Interviewer: The target is the UPF0102 protein SAMN05421820_110175: MALHNELGKRGEGIAREYLEDAGYRILNVNWKYARAEVDVIAEQGGKLIFVEVKTRTSIDYGHPEDFVDRKKEKQLEFASAAYIEMKNHQGEVRFDIIAIVFENKDLYKINHIEDAFWPS

The starting binder is a nanobody: QLQLVESGGGLVQPGGSLRLSCEASGFTVSNADTYWYRQAPGKQRELVAFIYDDDNTGYADSVKGRFTISRDNAKNTVYLQMNSLRPEDTAIYYCVTLIMLNGRPSLYWGKGTPVTVSS

Predicted structure:
């Protein structure tokens, strides 16, 4: 559905601006590796942060942060490992979710969940 | 120490078959995600197939229906069965494992096994 894609793109922009305002340095957006994509890759205080951006409308069932797709989690883990190797990053790594819930076209809430999942 | 050793590559005619093996040591393949990547001369590495620790598998579109990834836990080995081979499958094939170590995702690559498909 075209509306879903438009909300996703807006959500990614909102998340990027939120991170910049919060003092993160954005390294990449929509970084692709093989068949995986990382929505935002950021840095803060020597820490490398891989961010999954989830969007919903307020009328959707469930909250964006409640749905951690195992397939997406695996893709993110793989892509992050590749990125760490390519950049020779030696510092800490963190995986975050930024959930954006649109109340309407112009109103939304942001929920930033730091350290949202730990691959085992 | 962690090691991945690929074998089973070689020269084969178009339409032929090969089975690649990736034998692991220093960790258990059933607890890791394993991938096959390939790299043709002058090209970027590309994903061919994966098998996750929960047995979920996936394939690149270019190999779907022709290649099958599998795991033998007793032999600590992951396989790639390659059928109906084409010249564009010519590449060095790498076994790759994703391991979480000290809170960091890490990739370990085998040395690769060459596959040549030519008439």
């Amino acid at each position: 559905m075209a509306l879903h894609n438009e909300l996703g793109k807006r959500g990614e922009g909102i998340a990027r601006e939120y991170l910049e305002d919060a003092g993160y340095r954005i390294l990449n957006v929509n970084w692709k590796y093989a068949r995986a994509e990382v929505d935002v890759i950021a840095e803060q205080g020597g820490k490398l942060i891989f961010v999954e951006v989830k969007t919903r409308t307020s009328i959707d069932y469930g909250h964006p942060e409640d749905f951690v797709d195992r397939k997406k989690e695996k893709q993110l883990e793989f892509a992050s490992a590749a990125y760490i190797e390519m950049k020779n990053h030696q510092g800490e790594v963190r995986f975050d979710i930024i959930a954006i819930v649109f109340e309407n076209k112009d109103l939304y809430k942001i929920n930033h969940i730091e350290d949202a999942f730990w691959p085992s | 120490q962690l090691q991945l050793v690929e074998s089973g590559g070689g020269l084969v005619q178009p339409g032929g078959s090969l089975r690649l093996s990736c034998e692991a040591s220093g960790f258990t393949v059933s607890n890791a995600d394993t991938y096959w990547y390939r790299q043709a001369p002058g090209k970027q590495r590309e994903l061919v197939a994966f098998i996750y620790d929960d047995d979920n598998t996936g394939y690149a579109d270019s190999v779907k229906g022709r290649f099958t990834i599998s795991r033998d836990n007793a032999k600590n080995t992951v396989y790639l069965q390659m059928n109906s081979l084409r010249p564009e499958d010519t590449a060095i094939y790498y076994c790759v494992t994703l391991i979480m170590l000290n809170g960091r995702p890490s990739l370990y690559w085998g040395k690769g096994t060459p596959v040549t498909v030519s008439s």

Where do they meet?

Designer: Mainly along a target helix, with Arg70, Lys71 and Lys74 at one end, followed by Glu77 and a hydrophobic stretch of Phe78, Ala81, Ala82 and Ile84. The target's Tyr33 to Arg35, its loop from His89 to Gly91, and its Pro119 border the site. All structures and binding outcomes here are computed predictions, not measurements. Numbering runs sequentially along each chain, without an antibody scheme, and every mutation is in the binder.

Interviewer: Binder Tyr35 in CDR1 rests against target Phe78, and Leu98 in CDR3 touches target Glu77 and Phe78. Would Y35F with L98H tighten or loosen the grip?

Designer: Loosen it, by prediction, so the starting design remains the parent sequence, the best so far on which each mutant is built. No reliable pose emerges. A polar histidine may suit that patch less than leucine, but the lost tyrosine hydroxyl could also matter.

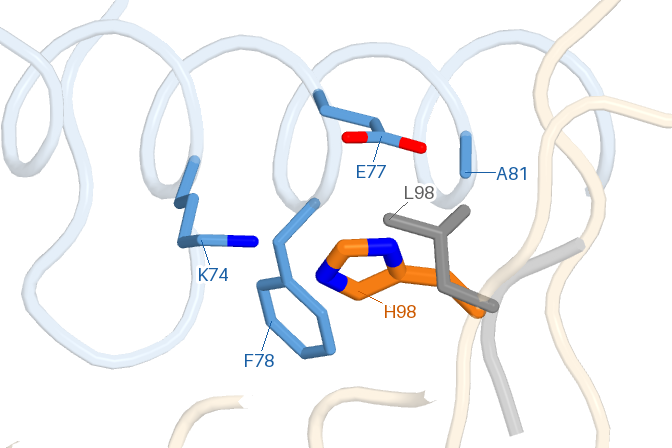
L98H is shown with the old side chain gray, the new one orange, and target Lys74, Glu77, Phe78 and Ala81 blue. Each close-up shows one of several predicted models, with close polar atoms joined by dashes; the discussion ignores those that don't recur across predictions.

Interviewer: Binder Tyr52 lies against target Lys74, while binder Arg104 hydrogen-bonds to the target backbone at His89 and Gly91. Describe how the Y52L, R104Q mutant binds.

Designer: It is predicted to bind more weakly than the parent sequence. Its placement is uncertain, though both shorter side chains might fall short of their partners.

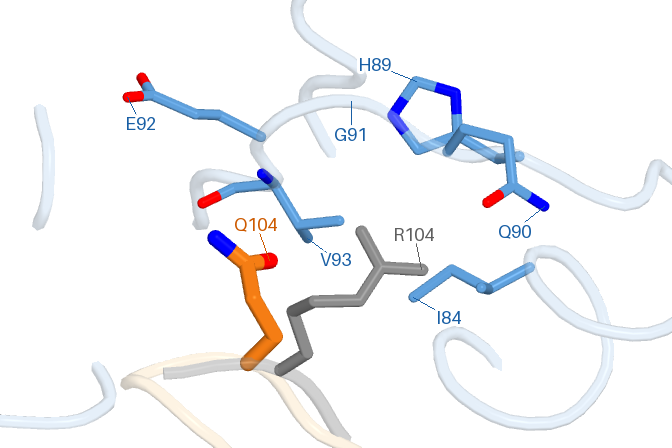
R104Q is shown with target Ile84 and His89 through Val93.

Interviewer: Binder Asp33 forms a salt bridge with target Lys74, close to the like charge of Glu77. Binder Gly103 has no steady contact. Assess whether D33E with G103I damages binding.

Designer: It does; predicted binding suffers. Without a trustworthy pose, I can only suggest that the longer acid fits poorly or that isoleucine restricts a turn in CDR3.

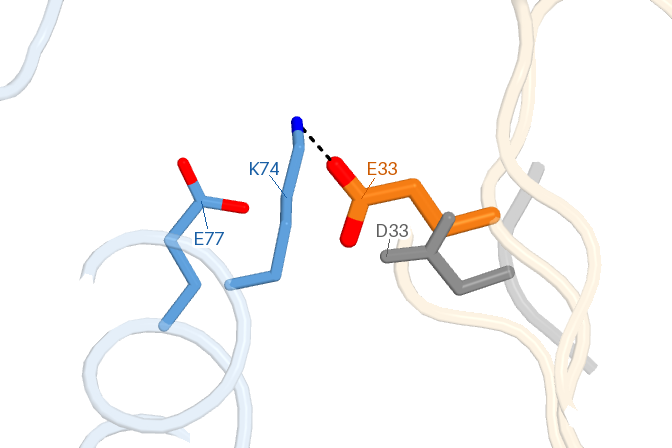
D33E is shown beside target Lys74 and Glu77.

Interviewer: D33F and R104T replace that same bridging aspartate and the arginine that bonds to the target loop. Would the grip tighten or loosen?

Designer: It is expected to loosen, and the binder has no dependable position. Phenylalanine cannot form a salt bridge and threonine lacks arginine's reach, so either could be responsible.

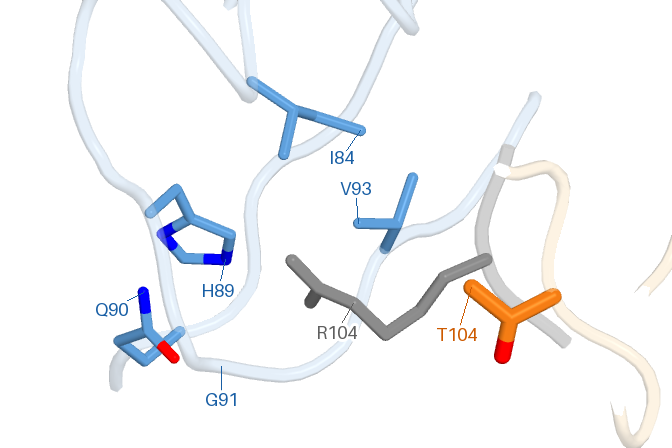
R104T is laid onto the parent sequence's pose, near target Ile84, His89, Gln90, Gly91 and Val93.

Interviewer: Binder Asp53 in CDR2 pairs with target Arg70 and Lys74. How does a mutant bind with D53R plus R104I, again replacing the loop-contacting arginine?

Designer: More weakly than the parent sequence, in the prediction. The new contacts are unresolved, but an arginine facing two positive side chains would plausibly be repelled, and isoleucine's side chain cannot hydrogen-bond.

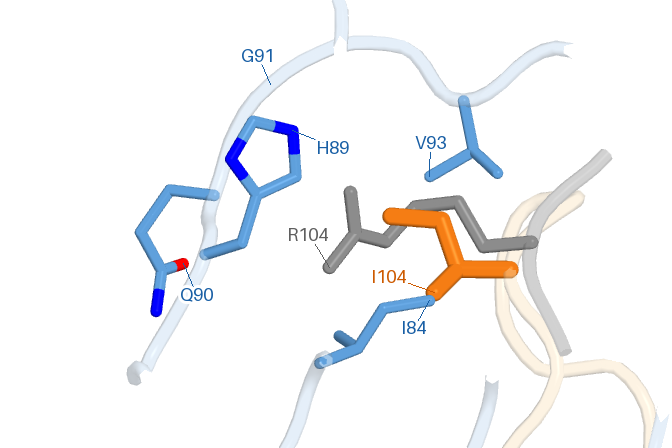
R104I is shown with target Ile84, His89, Gln90, Gly91 and Val93.

Interviewer: Binder Met100 touches target Pro119. Does M100L damage binding when paired with D33W, at the bridge to target Lys74?

Designer: It does; modelled binding suffers, with no clear arrangement of the complex. Trading a small acid for a bulky ring may be the cost, though the leucine's effect cannot be separated out.

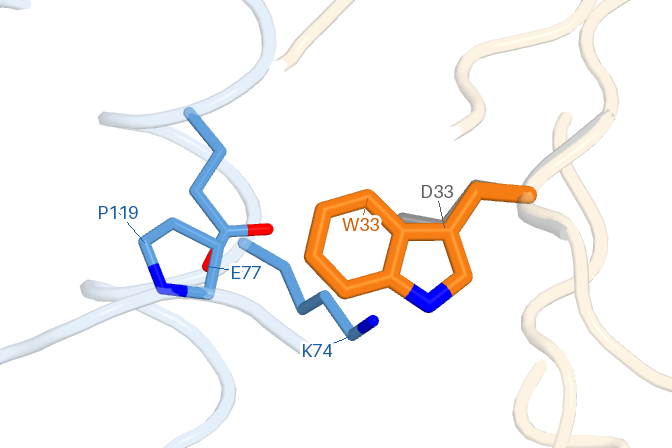
D33W is laid onto the parent sequence's pose, with target Lys74, Glu77 and Pro119.

Interviewer: Binder Asn56 in CDR2 has no lasting contact, and Leu107 in CDR3 covers target Phe78, Ala81 and Ala82. Would N56D with L107F tighten or loosen the grip?

Designer: Tighten it greatly, by prediction, and this mutant becomes the parent sequence. Asp56 forms a salt bridge with target Lys71, while Phe107 covers the same patch as leucine. Binder Tyr37 gains a hydrogen bond to target Tyr33 but leaves Ala34. The added acid probably complements the basic end of the helix, and the ring may fill more space over the alanines, but neither earns the credit alone.

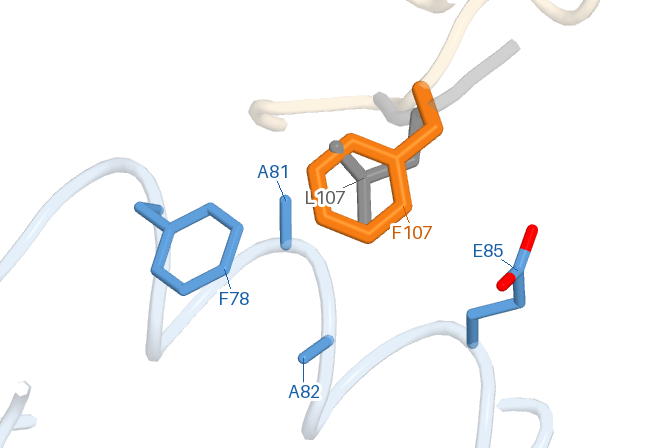
L107F is shown against target Phe78, Ala81, Ala82 and Glu85.

Interviewer: Binder Pro105 now sits on target Ala81, part of the patch under binder Phe107. Describe how the P105W, F107L mutant binds.

Designer: It is predicted to bind far more weakly than the parent sequence, and no convincing pose appears. Tryptophan may be too large to lie so close to the helix, and losing proline could relax the loop.

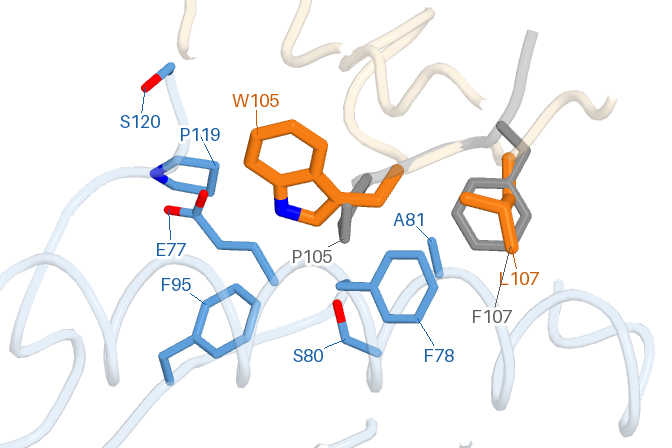
P105W and F107L are shown with target residues including Phe78, Ala81, Phe95 and Pro119.

Interviewer: Binder Tyr35 meets target Phe78, and binder Asp54 pairs with target Arg70. Assess whether Y35L with D54Y damages binding.

Designer: It does; computed binding suffers. Leu35 still reaches target Phe78, and Tyr54 lies along target Lys71 and Lys74. However, the bridge to Arg70 disappears, as does the one from binder Asp56 to Lys71. The new packing seems a poor exchange for those charge pairs.

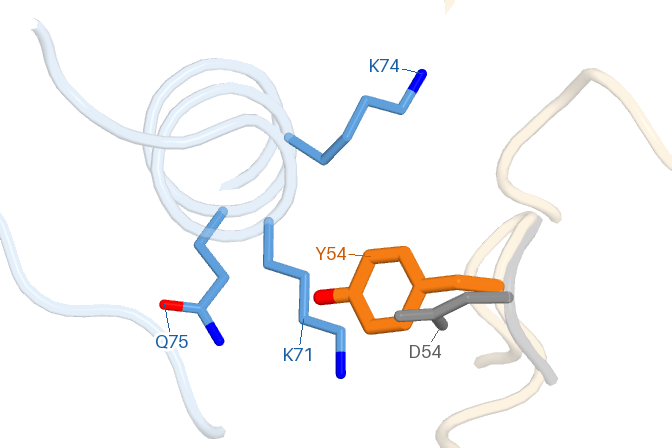
D54Y is shown near target Lys71, Lys74 and Gln75, with the old binder laid onto the new pose.

Interviewer: Binder Leu98 touches target Glu77, and binder Pro105 touches target Ala81. Would L98Y with P105V tighten or loosen the grip?

Designer: Loosen it sharply, according to the prediction. The geometry is too uncertain to read, but tyrosine might crowd the helix, and valine cannot constrain the backbone as proline does.

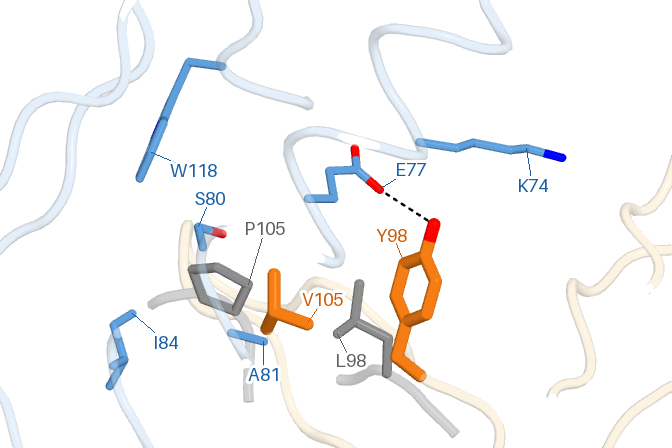
P105V and L98Y are shown with target Lys74, Glu77, Ser80, Ala81, Ile84 and Trp118.

Interviewer: Binder Asp33 and Asp53 both pair with target Lys74, and Asp53 also with Arg70. How does the D33N, D53R mutant compare with the parent sequence?

Designer: Its predicted binding is far weaker. The binder shifts, with Asn33 hydrogen-bonding to target Glu77 and Arg53 forming a salt bridge to it. Binder Asp54 and Asp56 take over Lys74, but binder Tyr37 loses its hydrogen bond to target Tyr33 and its contact with Phe78. The new charge pairs apparently come at the expense of the framework's fit.

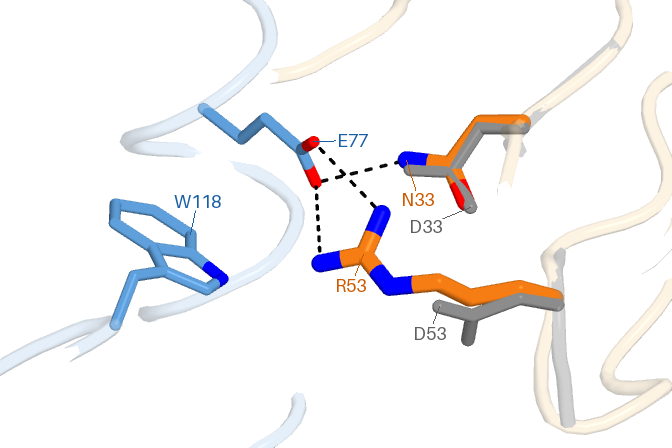
D53R and D33N are shown with target Glu77 and Trp118, the old binder laid onto the new pose.

Interviewer: In the parent sequence, Arg104 lies against target Ile84, Gln90 and Val93, bonding to the Gln90 backbone, and Pro105 meets target Ala81. Do R104L and P105L damage binding?

Designer: They do; predicted binding suffers badly, with no reliable placement. The leucines supply neither arginine's hydrogen bonds nor proline's rigidity, so hydrophobicity alone is probably not enough here.

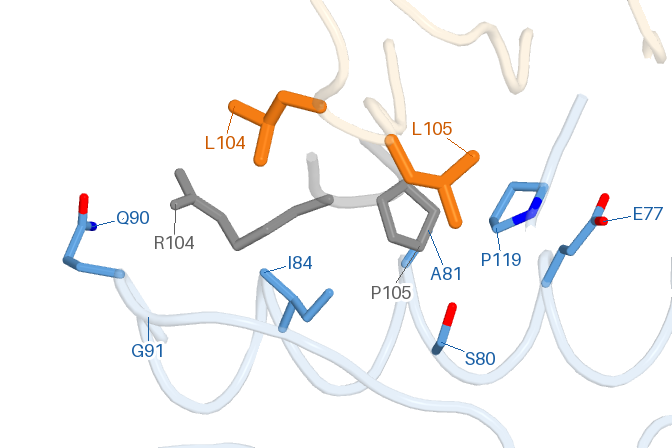
P105L and R104L are shown with target residues including Ala81, Ile84, Gln90 and Gly91.

Interviewer: Binder Asp53 bridges to target Arg70 and Lys74, and binder Asp56 to target Lys71. Would D53Q with D56Q tighten or loosen the grip?

Designer: The modelled grip loosens a great deal, and the pose is unsettled. Glutamine is polar but neutral, which suggests that this end of the helix needs negative charge opposite it.

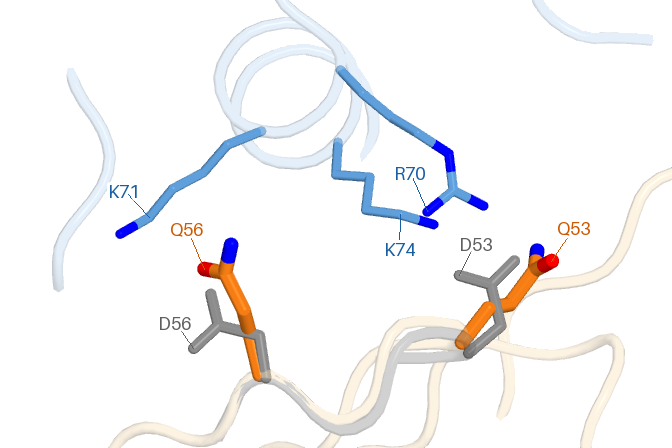
D53Q and D56Q are laid onto the parent sequence's pose, facing target Arg70, Lys71 and Lys74.

Interviewer: D54G removes an acid paired with target Arg70, and L98H replaces the leucine against target Glu77. Describe how that mutant binds.

Designer: More weakly than the parent sequence, by prediction. His98 hydrogen-bonds to target Glu77 and touches Lys74 and Phe78, while Gly54 makes no steady contact. The lost salt bridge may outweigh these gains, or histidine may itself be unhelpful, since the earlier mutant carrying it also fares worse.

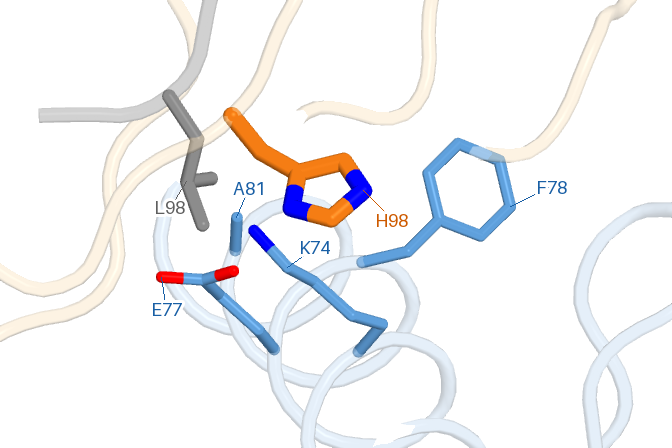
L98H is shown among target Lys74, Glu77, Phe78 and Ala81.

Interviewer: Binder Gly58 has no regular partner, and binder Phe107 covers target Phe78, Ala81 and Ala82. Assess whether G58Y with F107L damages binding.

Designer: It doesn't; predicted binding is about the same, and the parent sequence stays. Tyr58 reaches target Ala34 and Arg35, while Leu107 keeps Phe78 and Ala81 but loses Ala82. A gain may offset a loss, or both mutations may matter little.

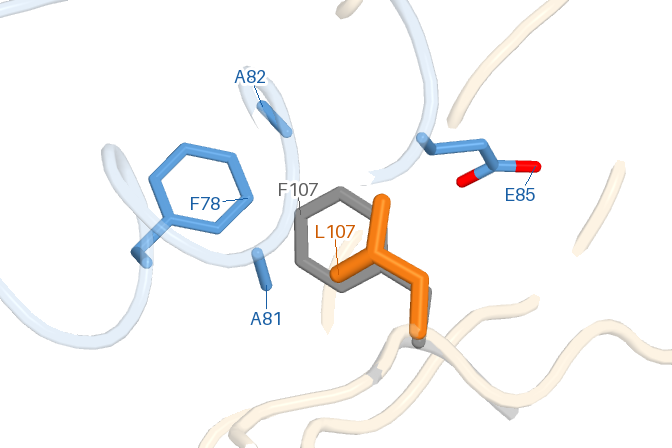
F107L is shown against target Phe78, Ala81, Ala82 and Glu85.

Interviewer: D53F replaces the acid between target Arg70 and Lys74, and P105G the proline on target Ala81. Would they tighten or loosen the grip?

Designer: Loosen it severely, the prediction says, leaving no pose to trust. Phenylalanine gives up the charge pairing, and glycine may make CDR3 too flexible.

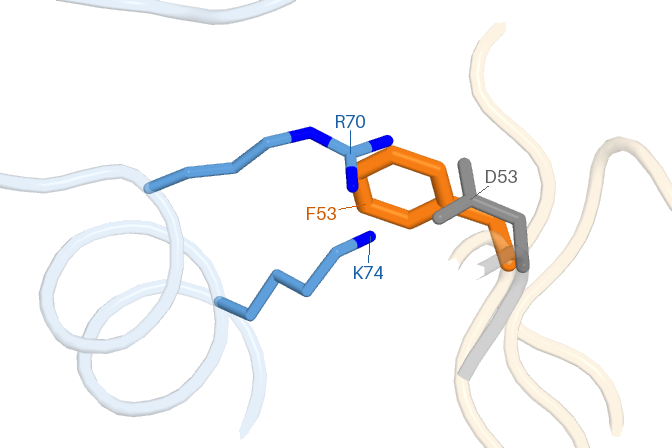
D53F is laid onto the parent sequence's pose, beside target Arg70 and Lys74.

Interviewer: Y35W enlarges the ring against target Phe78, and D54E lengthens the acid paired with target Arg70. How does this mutant bind?

Designer: It is expected to bind far more weakly than the parent sequence. There are no dependable contacts to explain why. Since aromatic character and charge are both kept, the extra size is a reasonable suspect.

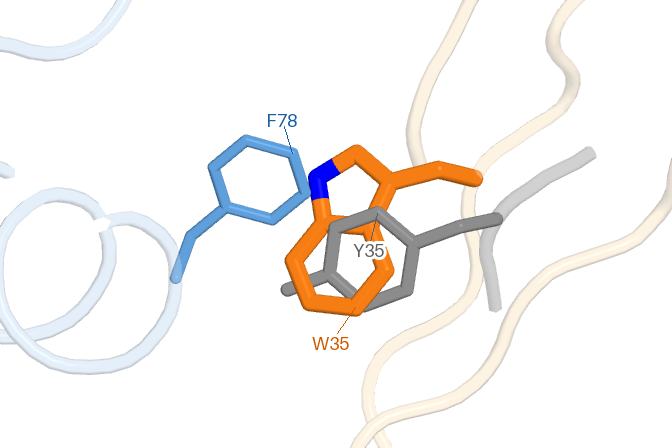
Y35W is shown next to target Phe78.

Interviewer: Binder Tyr35 touches target Phe78, and binder Met100 now rests on target Trp118. Does Y35F with M100Y damage binding?

Designer: It doesn't; predicted binding improves, and both mutations enter the parent sequence. Phe35 keeps the contact with target Phe78. Tyr100 lies against target Glu77 and Pro119 and hydrogen-bonds to Glu77. That bond is a plausible source of the gain, although neither mutation appears alone.

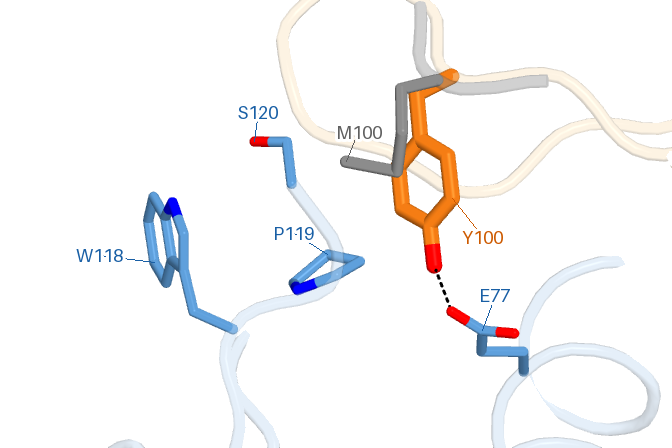
M100Y is shown with target Glu77, Trp118, Pro119 and Ser120.

Interviewer: Which design ranks best overall?

Designer: The one carrying Y35F, N56D, M100Y and L107F: QLQLVESGGGLVQPGGSLRLSCEASGFTVSNADTFWYRQAPGKQRELVAFIYDDDDTGYADSVKGRFTISRDNAKNTVYLQMNSLRPEDTAIYYCVTLIYLNGRPSFYWGKGTPVTVSS

It is predicted to bind far better than the starting design, with moderate confidence in the modelled interface.

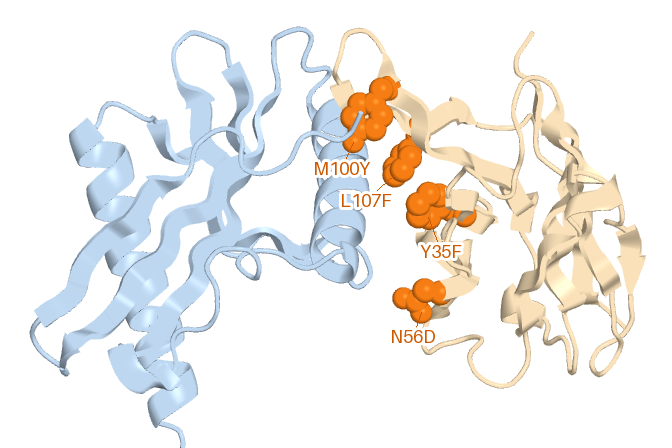
The whole final complex is shown with the target pale blue, the binder pale orange, and side chains that differ from the start as orange spheres.

Interviewer: What does this target want from a binder?

Designer: The predictions favor acids facing the basic end of the target helix, namely aspartates at binder positions 33, 53 and 54. Asp56 also belongs to the best design, although its bridge to target Lys71 is absent from the final model.

Around target Phe78 and the neighboring alanines, they favor hydrophobic side chains: binder Phe35, Leu98 and Phe107, supported by framework Tyr37 and Leu47. Leucine at 107 does about as well when Tyr58 accompanies it. Elsewhere in CDR3, they favor Tyr100 bonding to target Glu77, a compact Pro105 against the helix, and a long Arg104 reaching the target backbone at Gln90 and Gly91.

They disfavor neutralizing, reversing or lengthening the acids, replacing binder Arg104 or Pro105, and putting tryptophan at 35 or histidine or tyrosine at 98. Because the mutations come in pairs, each preference at a single position remains an inference.